# Nanobody edits against a Geothermobacter DUF4143 protein

The target was a DUF4143 domain-containing protein from Geothermobacter, possibly just one domain of it.

Target sequence: MDFVIENAMGELIGVEVKAAATVQGRDLRGLKRLANVAGKQFRLGVILYDGTETLPLGDRLWAAPLSSLWGG

Starting nanobody (VHH), numbered sequentially like the target: QVQLQESGGGSVQAGGSLKLSCAASGRTDDILAMGWFRQAPGQDREFVATIRIGGRTYYADSVKGRFTISRDNAKNTGYLQMNSLKPEDTAVYYCAASEILLPDPGKGYNYWGQGTQVTVSS

The predicted pose of the binder on its target:
């Protein structure tokens, strides 16, 4: 997992960056671990990848194209 | 490391319904999609339906409107509700699971069940 962003209320956003056009289940392990540890403080996890679709992955996890950085 | 077991196959008259189940066990944490494929005698295995962990579903054109795929994450079990069955739906149905999301939702399946026979008589 590449980044954790914390807001003033202690809420956490996890970010993973992958230089590939596909998402693999193992790529989500870090985000899932953050969600488990942070519990209610976990707001969102995003894997930014070199694909074209924004994909909901359940459990407040998303895959989004790197070009969507303005939307994250 | 992931085992898939299908159930719910059998014989039914045309126009009837069946519900297939696929129980997943083992190291299921990395599974991103569960799907169904089928193979009739003398034909290649074909994609039927898949559901991704985010809930998005995809169907082959031949089954749209008649088949519904669903998943119970708490039970690690996928389902295929098959309505308005036709003789051409006769096949061995295989449950499959994927740890990768490819642009083609019918590709990338790593794990396969042993299959369950569905027979639709006219």
């Amino acid at each position: 997992m590449d980044f954790v962003i914390e807001n003033a209320m202690g809420e956490l956003i996890g970010v993973e960056v992958k230089a590939a056009a596909t998402v693999q289940g193992r790529d989500l392990r870090g985000l899932k671990r953050l969600a488990n540890v942070a519990g209610k403080q976990f707001r969102l996890g995003v894997i930014l990848y070199d694909g074209t679709e924004t994909l909901p992955l359940g459990d407040r996890l998303w895959a989004a194209p790197l070009s969507s950085l303005w939307g994250g | 490391q992931v085992q898939l077991q299908e159930s719910g196959g059998g014989s039914v008259q045309a126009g009837g319904s069946l519900k297939l189940s696929c129980a997943a066990s083992g190291r299921t944490d990395d599974i991103l999609a569960m799907g169904w494929f089928r193979q009739a005698p003398g034909q290649d295995r074909e994609f039927v339906a898949t559901i991704r962990i985010g809930g998005r579903t995809y169907y082959a054109d031949s089954v749209k409107g008649r088949f519904t795929i669903s998943r119970d994450n708490a039970k690690n079990t996928g389902y295929l509700q098959m309505n308005s069955l036709k003789p051409e739906d006769t096949a061995v149905y295989y449950c499959a699971a994927s740890e990768i999301l490819l642009p083609d939702p019918g590709k990338g399946y790593n794990y396969w069940g042993q299959g369950t026979q569905v027979t639709v008589s006219s």

All structures and binding outcomes here are computed predictions, with no measurements behind them.

## CDR2 and the CDR1 aspartates

G54N vs. the baseline, initially the starting design: predicted weaker. The edit put a polar amide on a CDR2 glycine. Neither version had a reliable placement on the target, so contacts could not explain the difference.

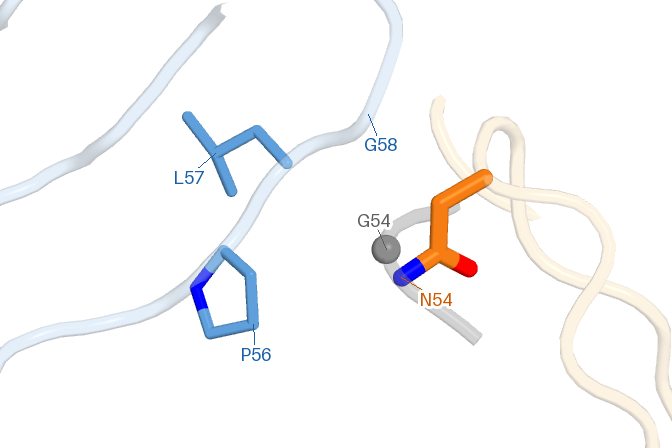
G54N near target Pro56, Leu57 and Gly58, with the old side chain in gray, the new one in orange and target residues in blue. These views use one predicted model apiece and draw its polar contacts as dashes; the discussion ignores those that don't recur across predictions.

Introducing I53L was predicted to lower binding to the target. Leucine kept this CDR2 position hydrophobic but moved the branch farther from the backbone. Shape may have mattered, although the binding pose remained uncertain.

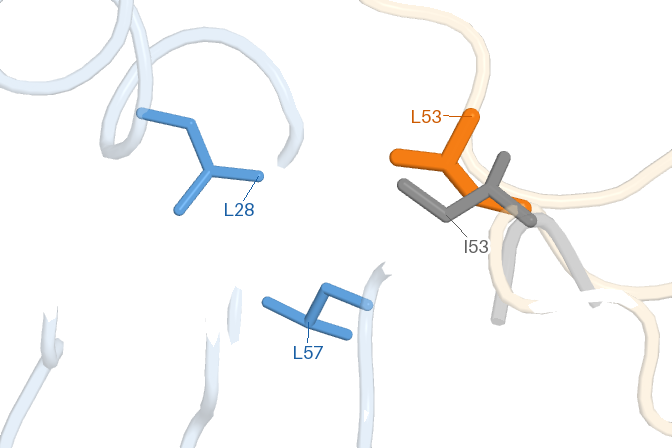
I53L with target Leu28 and Leu57.

The predicted effect of G54Q on binding was unfavorable. Glutamine offered the same amide as asparagine with a longer reach, and it likewise gave no dependable pose.

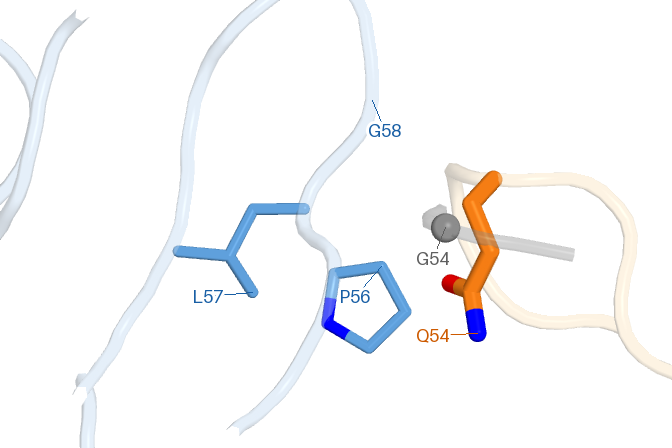
G54Q with target Pro56, Leu57 and Gly58.

D30S vs. the baseline: weaker in the prediction. Serine removed a negative charge from CDR1. That charge may have been useful, but neither model was settled enough to identify a partner.

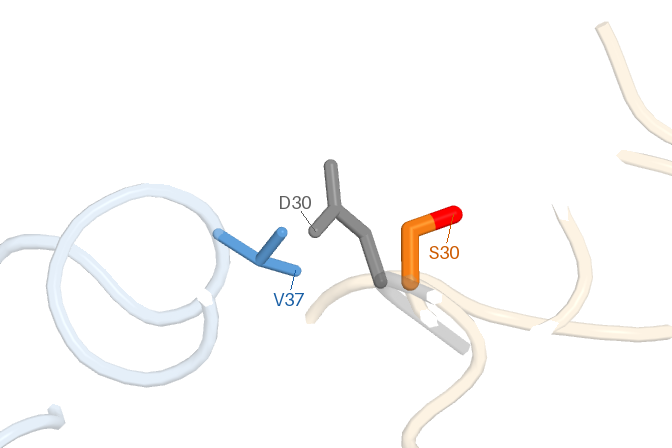
D30S with target Val37, the old binder overlaid on the new pose.

Introducing D29E was predicted to leave binding about the same. Where the baseline had no trustworthy pose, this candidate showed a backbone hydrogen bond between CDR1 Glu29 and target Lys32. The longer acid brought no clear advantage, and the starting design remained the baseline.

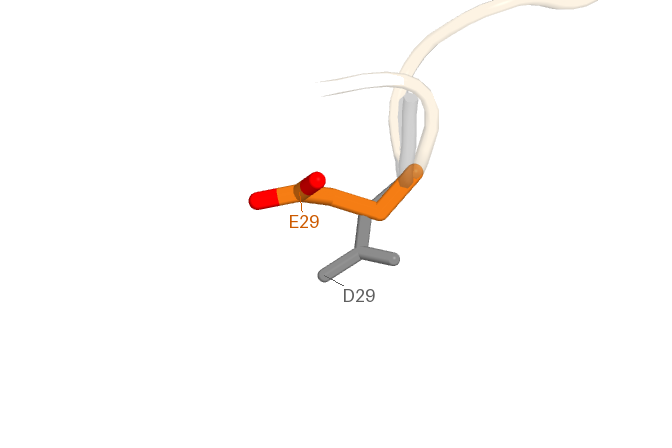
D29E, with no target residue close enough to draw.

## The hydrophobic stretch of CDR3

For I100K, the computed effect on binding was unfavorable. A branched hydrocarbon in CDR3 became a long, positively charged chain. The position may prefer a nonpolar residue, though neither pose was certain enough to show why.

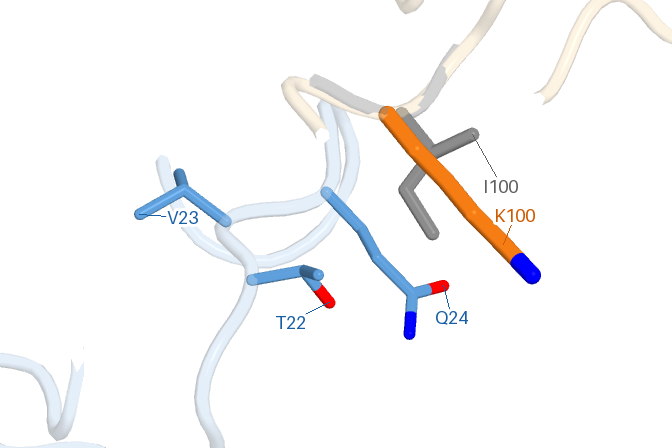
I100K with target Thr22, Val23 and Gln24.

L101I vs. the baseline: predicted stronger. A credible pose emerged in which CDR3 Ile101 made a backbone-to-backbone hydrogen bond with target Val23 and packed against target Leu55. Isoleucine branches next to the backbone and favors extended conformations, which may have helped align the two chains. This candidate became the baseline.

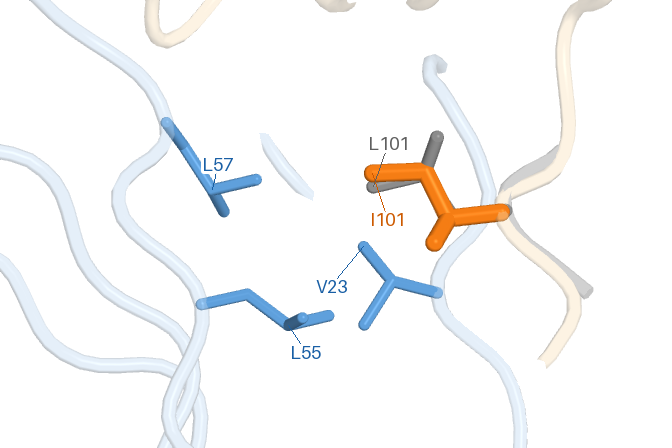
L101I with target Val23, Leu55 and Leu57.

## CDR2 and CDR1 around the target's strand and helix

Introducing G54Y was predicted to lower binding sharply. In the baseline, binder Gly54 just grazed the target strand at Pro56, Leu57 and Gly58. With tyrosine the model lost its defined pose, plausibly because the ring had no room there.

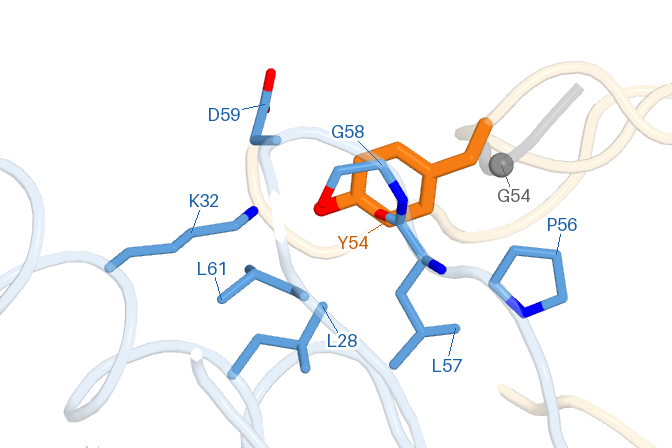
G54Y overlaid on the earlier pose, with target residues including Pro56, Leu57, Gly58 and Asp59.

The predicted effect of G54T was strongly unfavorable. Threonine is much smaller than tyrosine, yet the light contact with the target strand again gave way to an uncertain pose. This suggested either very little space or a backbone shape that needed glycine.

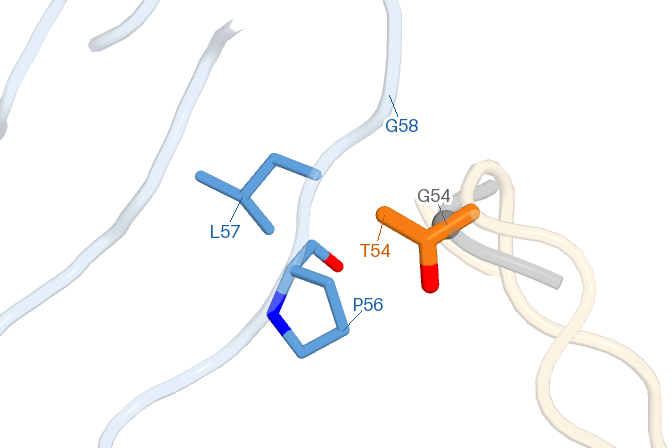
G54T overlaid on the earlier pose, with target Pro56, Leu57 and Gly58.

R27K vs. the baseline: roughly equivalent in predicted binding. Neither arginine nor lysine at this CDR1 position touched the target consistently, so exchanging one positive side chain for another probably mattered little. Arg27 was retained.

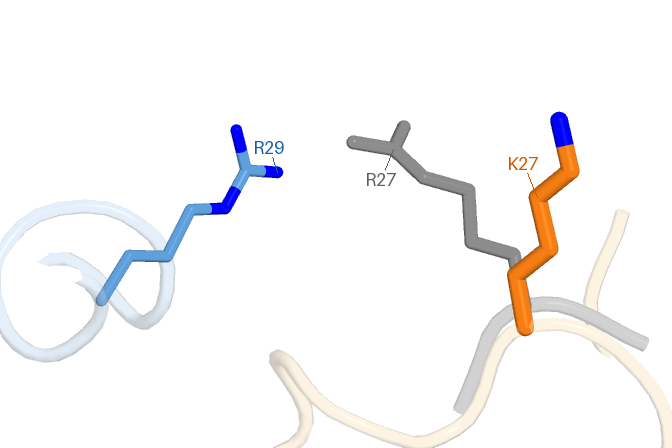
R27K with target Arg29.

Introducing R52Y was predicted to raise binding greatly. CDR2 Arg52 had only brushed target Glu53 and Leu55, whereas Tyr52 packed against Leu55. An aromatic face probably suited that leucine better than a flexible, charged chain did.

Nearby contacts changed too. Binder Arg56 shifted its packing from target Pro56 to Leu55, and binder Tyr58 gained a hydrogen bond to target Glu53. The benefit may therefore have come partly from a better seating of the whole loop. The baseline now carried L101I+R52Y.

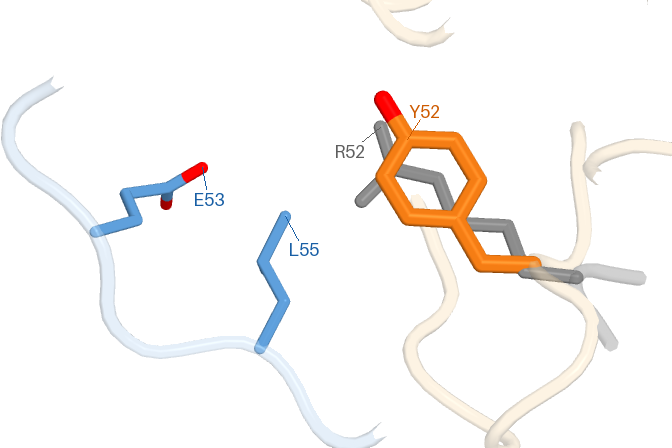
R52Y with target Glu53 and Leu55.

For L32Q, the computed effect on binding was strongly unfavorable. CDR1 Leu32 had rested against target Val23, Gln24 and Gly25, where a loop enters a helix. Glutamine left no reliable pose, perhaps because a polar amide was costly to bury on that surface.

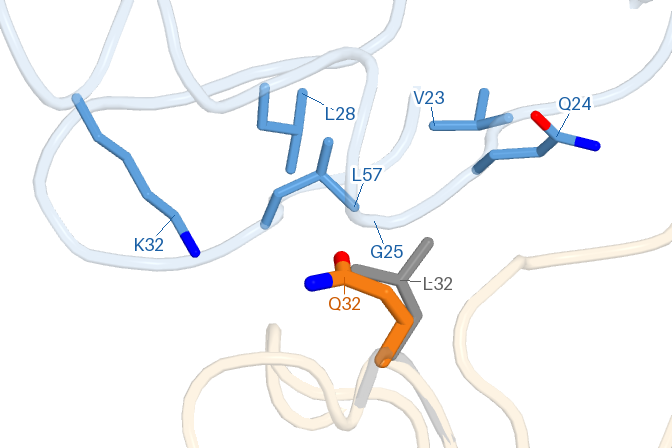
L32Q overlaid on the earlier pose, with target residues including Val23, Gln24 and Gly25.

## CDR3 along the target loop, and CDR2 beside the strand

E99L vs. the baseline: predicted far weaker. CDR3 Glu99 had formed a backbone-to-backbone hydrogen bond with target Gly25, and the leucine version could not be placed with confidence. Leucine has the same backbone groups, so that contact alone did not explain the loss. The acid may have supported the loop's shape or its electrostatic fit.

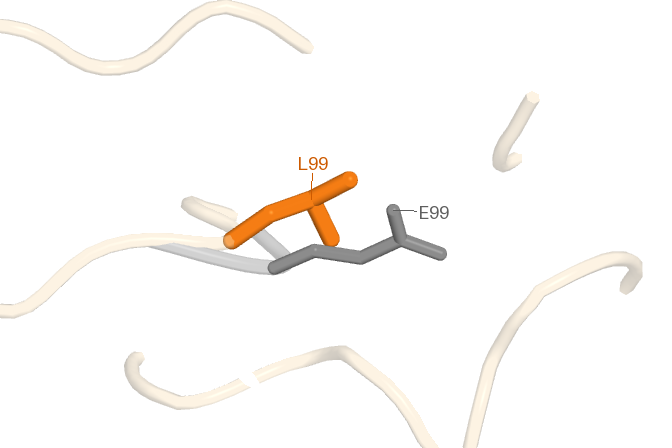
E99L, with no target residue near enough to show.

Introducing L102G was predicted to raise binding to the target. CDR3 Leu102 had packed against target Thr22, while Gly102 only skimmed target Ala21 and Thr22. Next door, binder Ile101 traded its packing on target Leu55 for packing on Val23, already its hydrogen-bond partner. Less bulk and more backbone freedom may have let CDR3 lie more comfortably along the target loop. The edit joined the baseline.

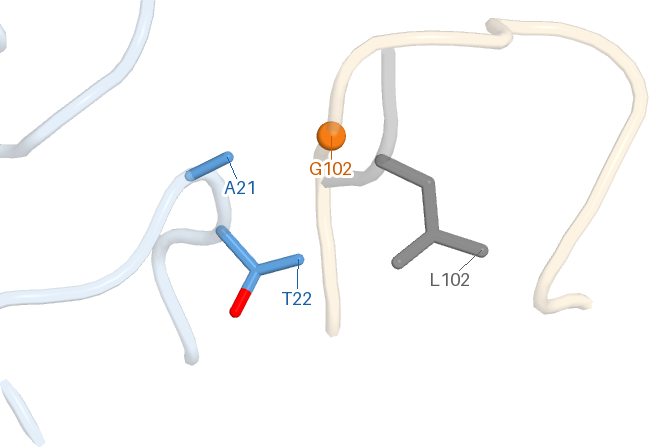
L102G with target Ala21 and Thr22.

The predicted effect of G54R was strongly unfavorable. Binder Gly54 still lay lightly against target Pro56, Leu57 and Gly58, and arginine left the pose unresolved. A long, flexible cation appeared no easier to accommodate than the earlier replacements.

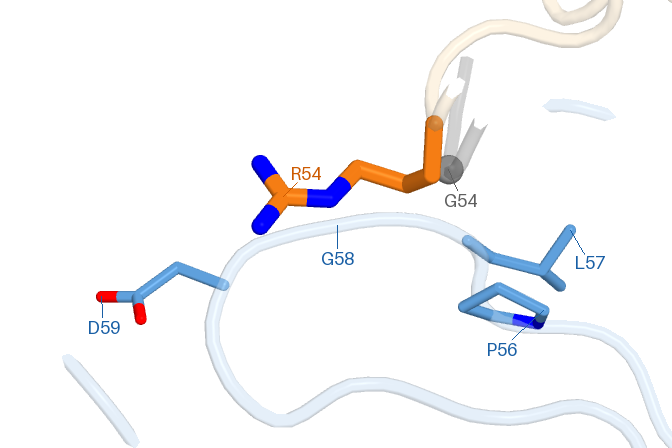
G54R with target Pro56, Leu57, Gly58 and Asp59.

G54S vs. the baseline: far weaker in the prediction. Even serine's small side chain turned the glancing contact with the target strand into an unreliable pose. Every replacement tried at binder position 54 had fared worse, consistent with a tight approach or a turn that depended on glycine.

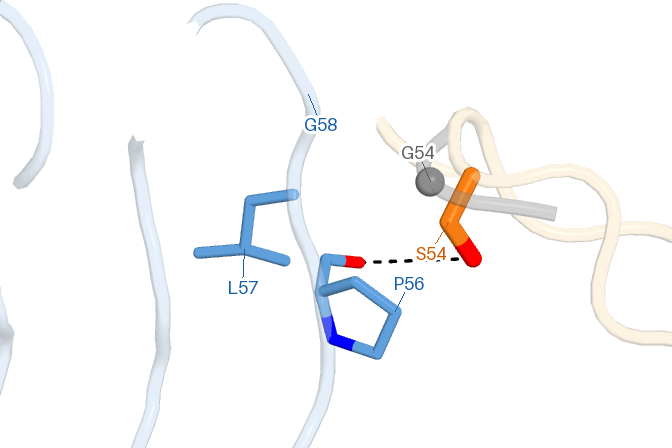
G54S with target Pro56, Leu57 and Gly58.

## What the predictions favor on this target

The best design carried R52Y+L101I+L102G. It was predicted to bind far better than the starting nanobody, with moderate confidence in its interface.

Final sequence: QVQLQESGGGSVQAGGSLKLSCAASGRTDDILAMGWFRQAPGQDREFVATIYIGGRTYYADSVKGRFTISRDNAKNTGYLQMNSLKPEDTAVYYCAASEIIGPDPGKGYNYWGQGTQVTVSS

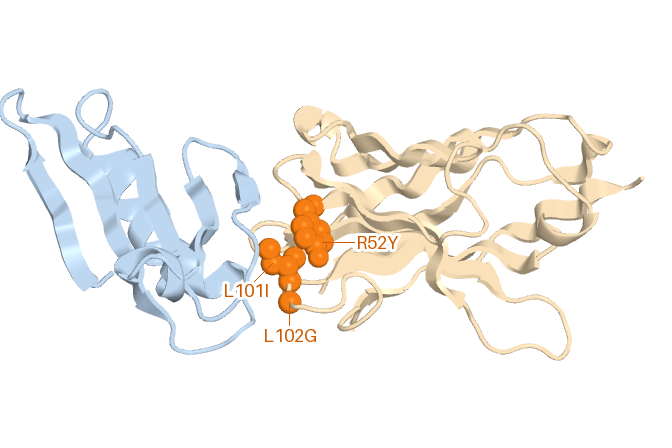
The final complex, with the target in pale blue, the binder in pale orange and side chains that differ from the start as orange spheres.

Along target Thr22 to Gly25, the predictions favored backbone pairing backed by nonpolar packing. Binder Glu99 and Ile101 hydrogen-bonded to the backbone of target Gly25 and Val23, respectively. Binder Ile100 packed against target Thr22 and Gln24, and binder Leu32 covered target Val23 to Gly25. Isoleucine was preferred to leucine at binder position 101, and glycine to leucine at 102.

On the target strand, the models favored an aromatic residue at binder position 52 against Leu55, isoleucine at 53 against Leu57, and glycine at 54. Polar contacts bordered this patch. Binder Arg56 formed a salt bridge with target Glu53 and a hydrogen bond to the target Thr54 backbone, while binder Tyr58 also hydrogen-bonded to Glu53. Neither binder residue was edited, so their importance remained untested.

At the target helix, an acid was favored at binder position 30, where aspartate formed a salt bridge with target Arg29 in the final model. That may explain the earlier cost of serine. Binder Asp29 made a backbone hydrogen bond to target Lys32, and conservative swaps at binder positions 27 and 29 changed little.

The predictions argued most strongly against adding a side chain at binder position 54, putting a polar amide at 32, or replacing the acid at 99 with leucine. Lysine at 100 and leucine at 53 were also disfavored, though both were tried before any dependable pose had emerged.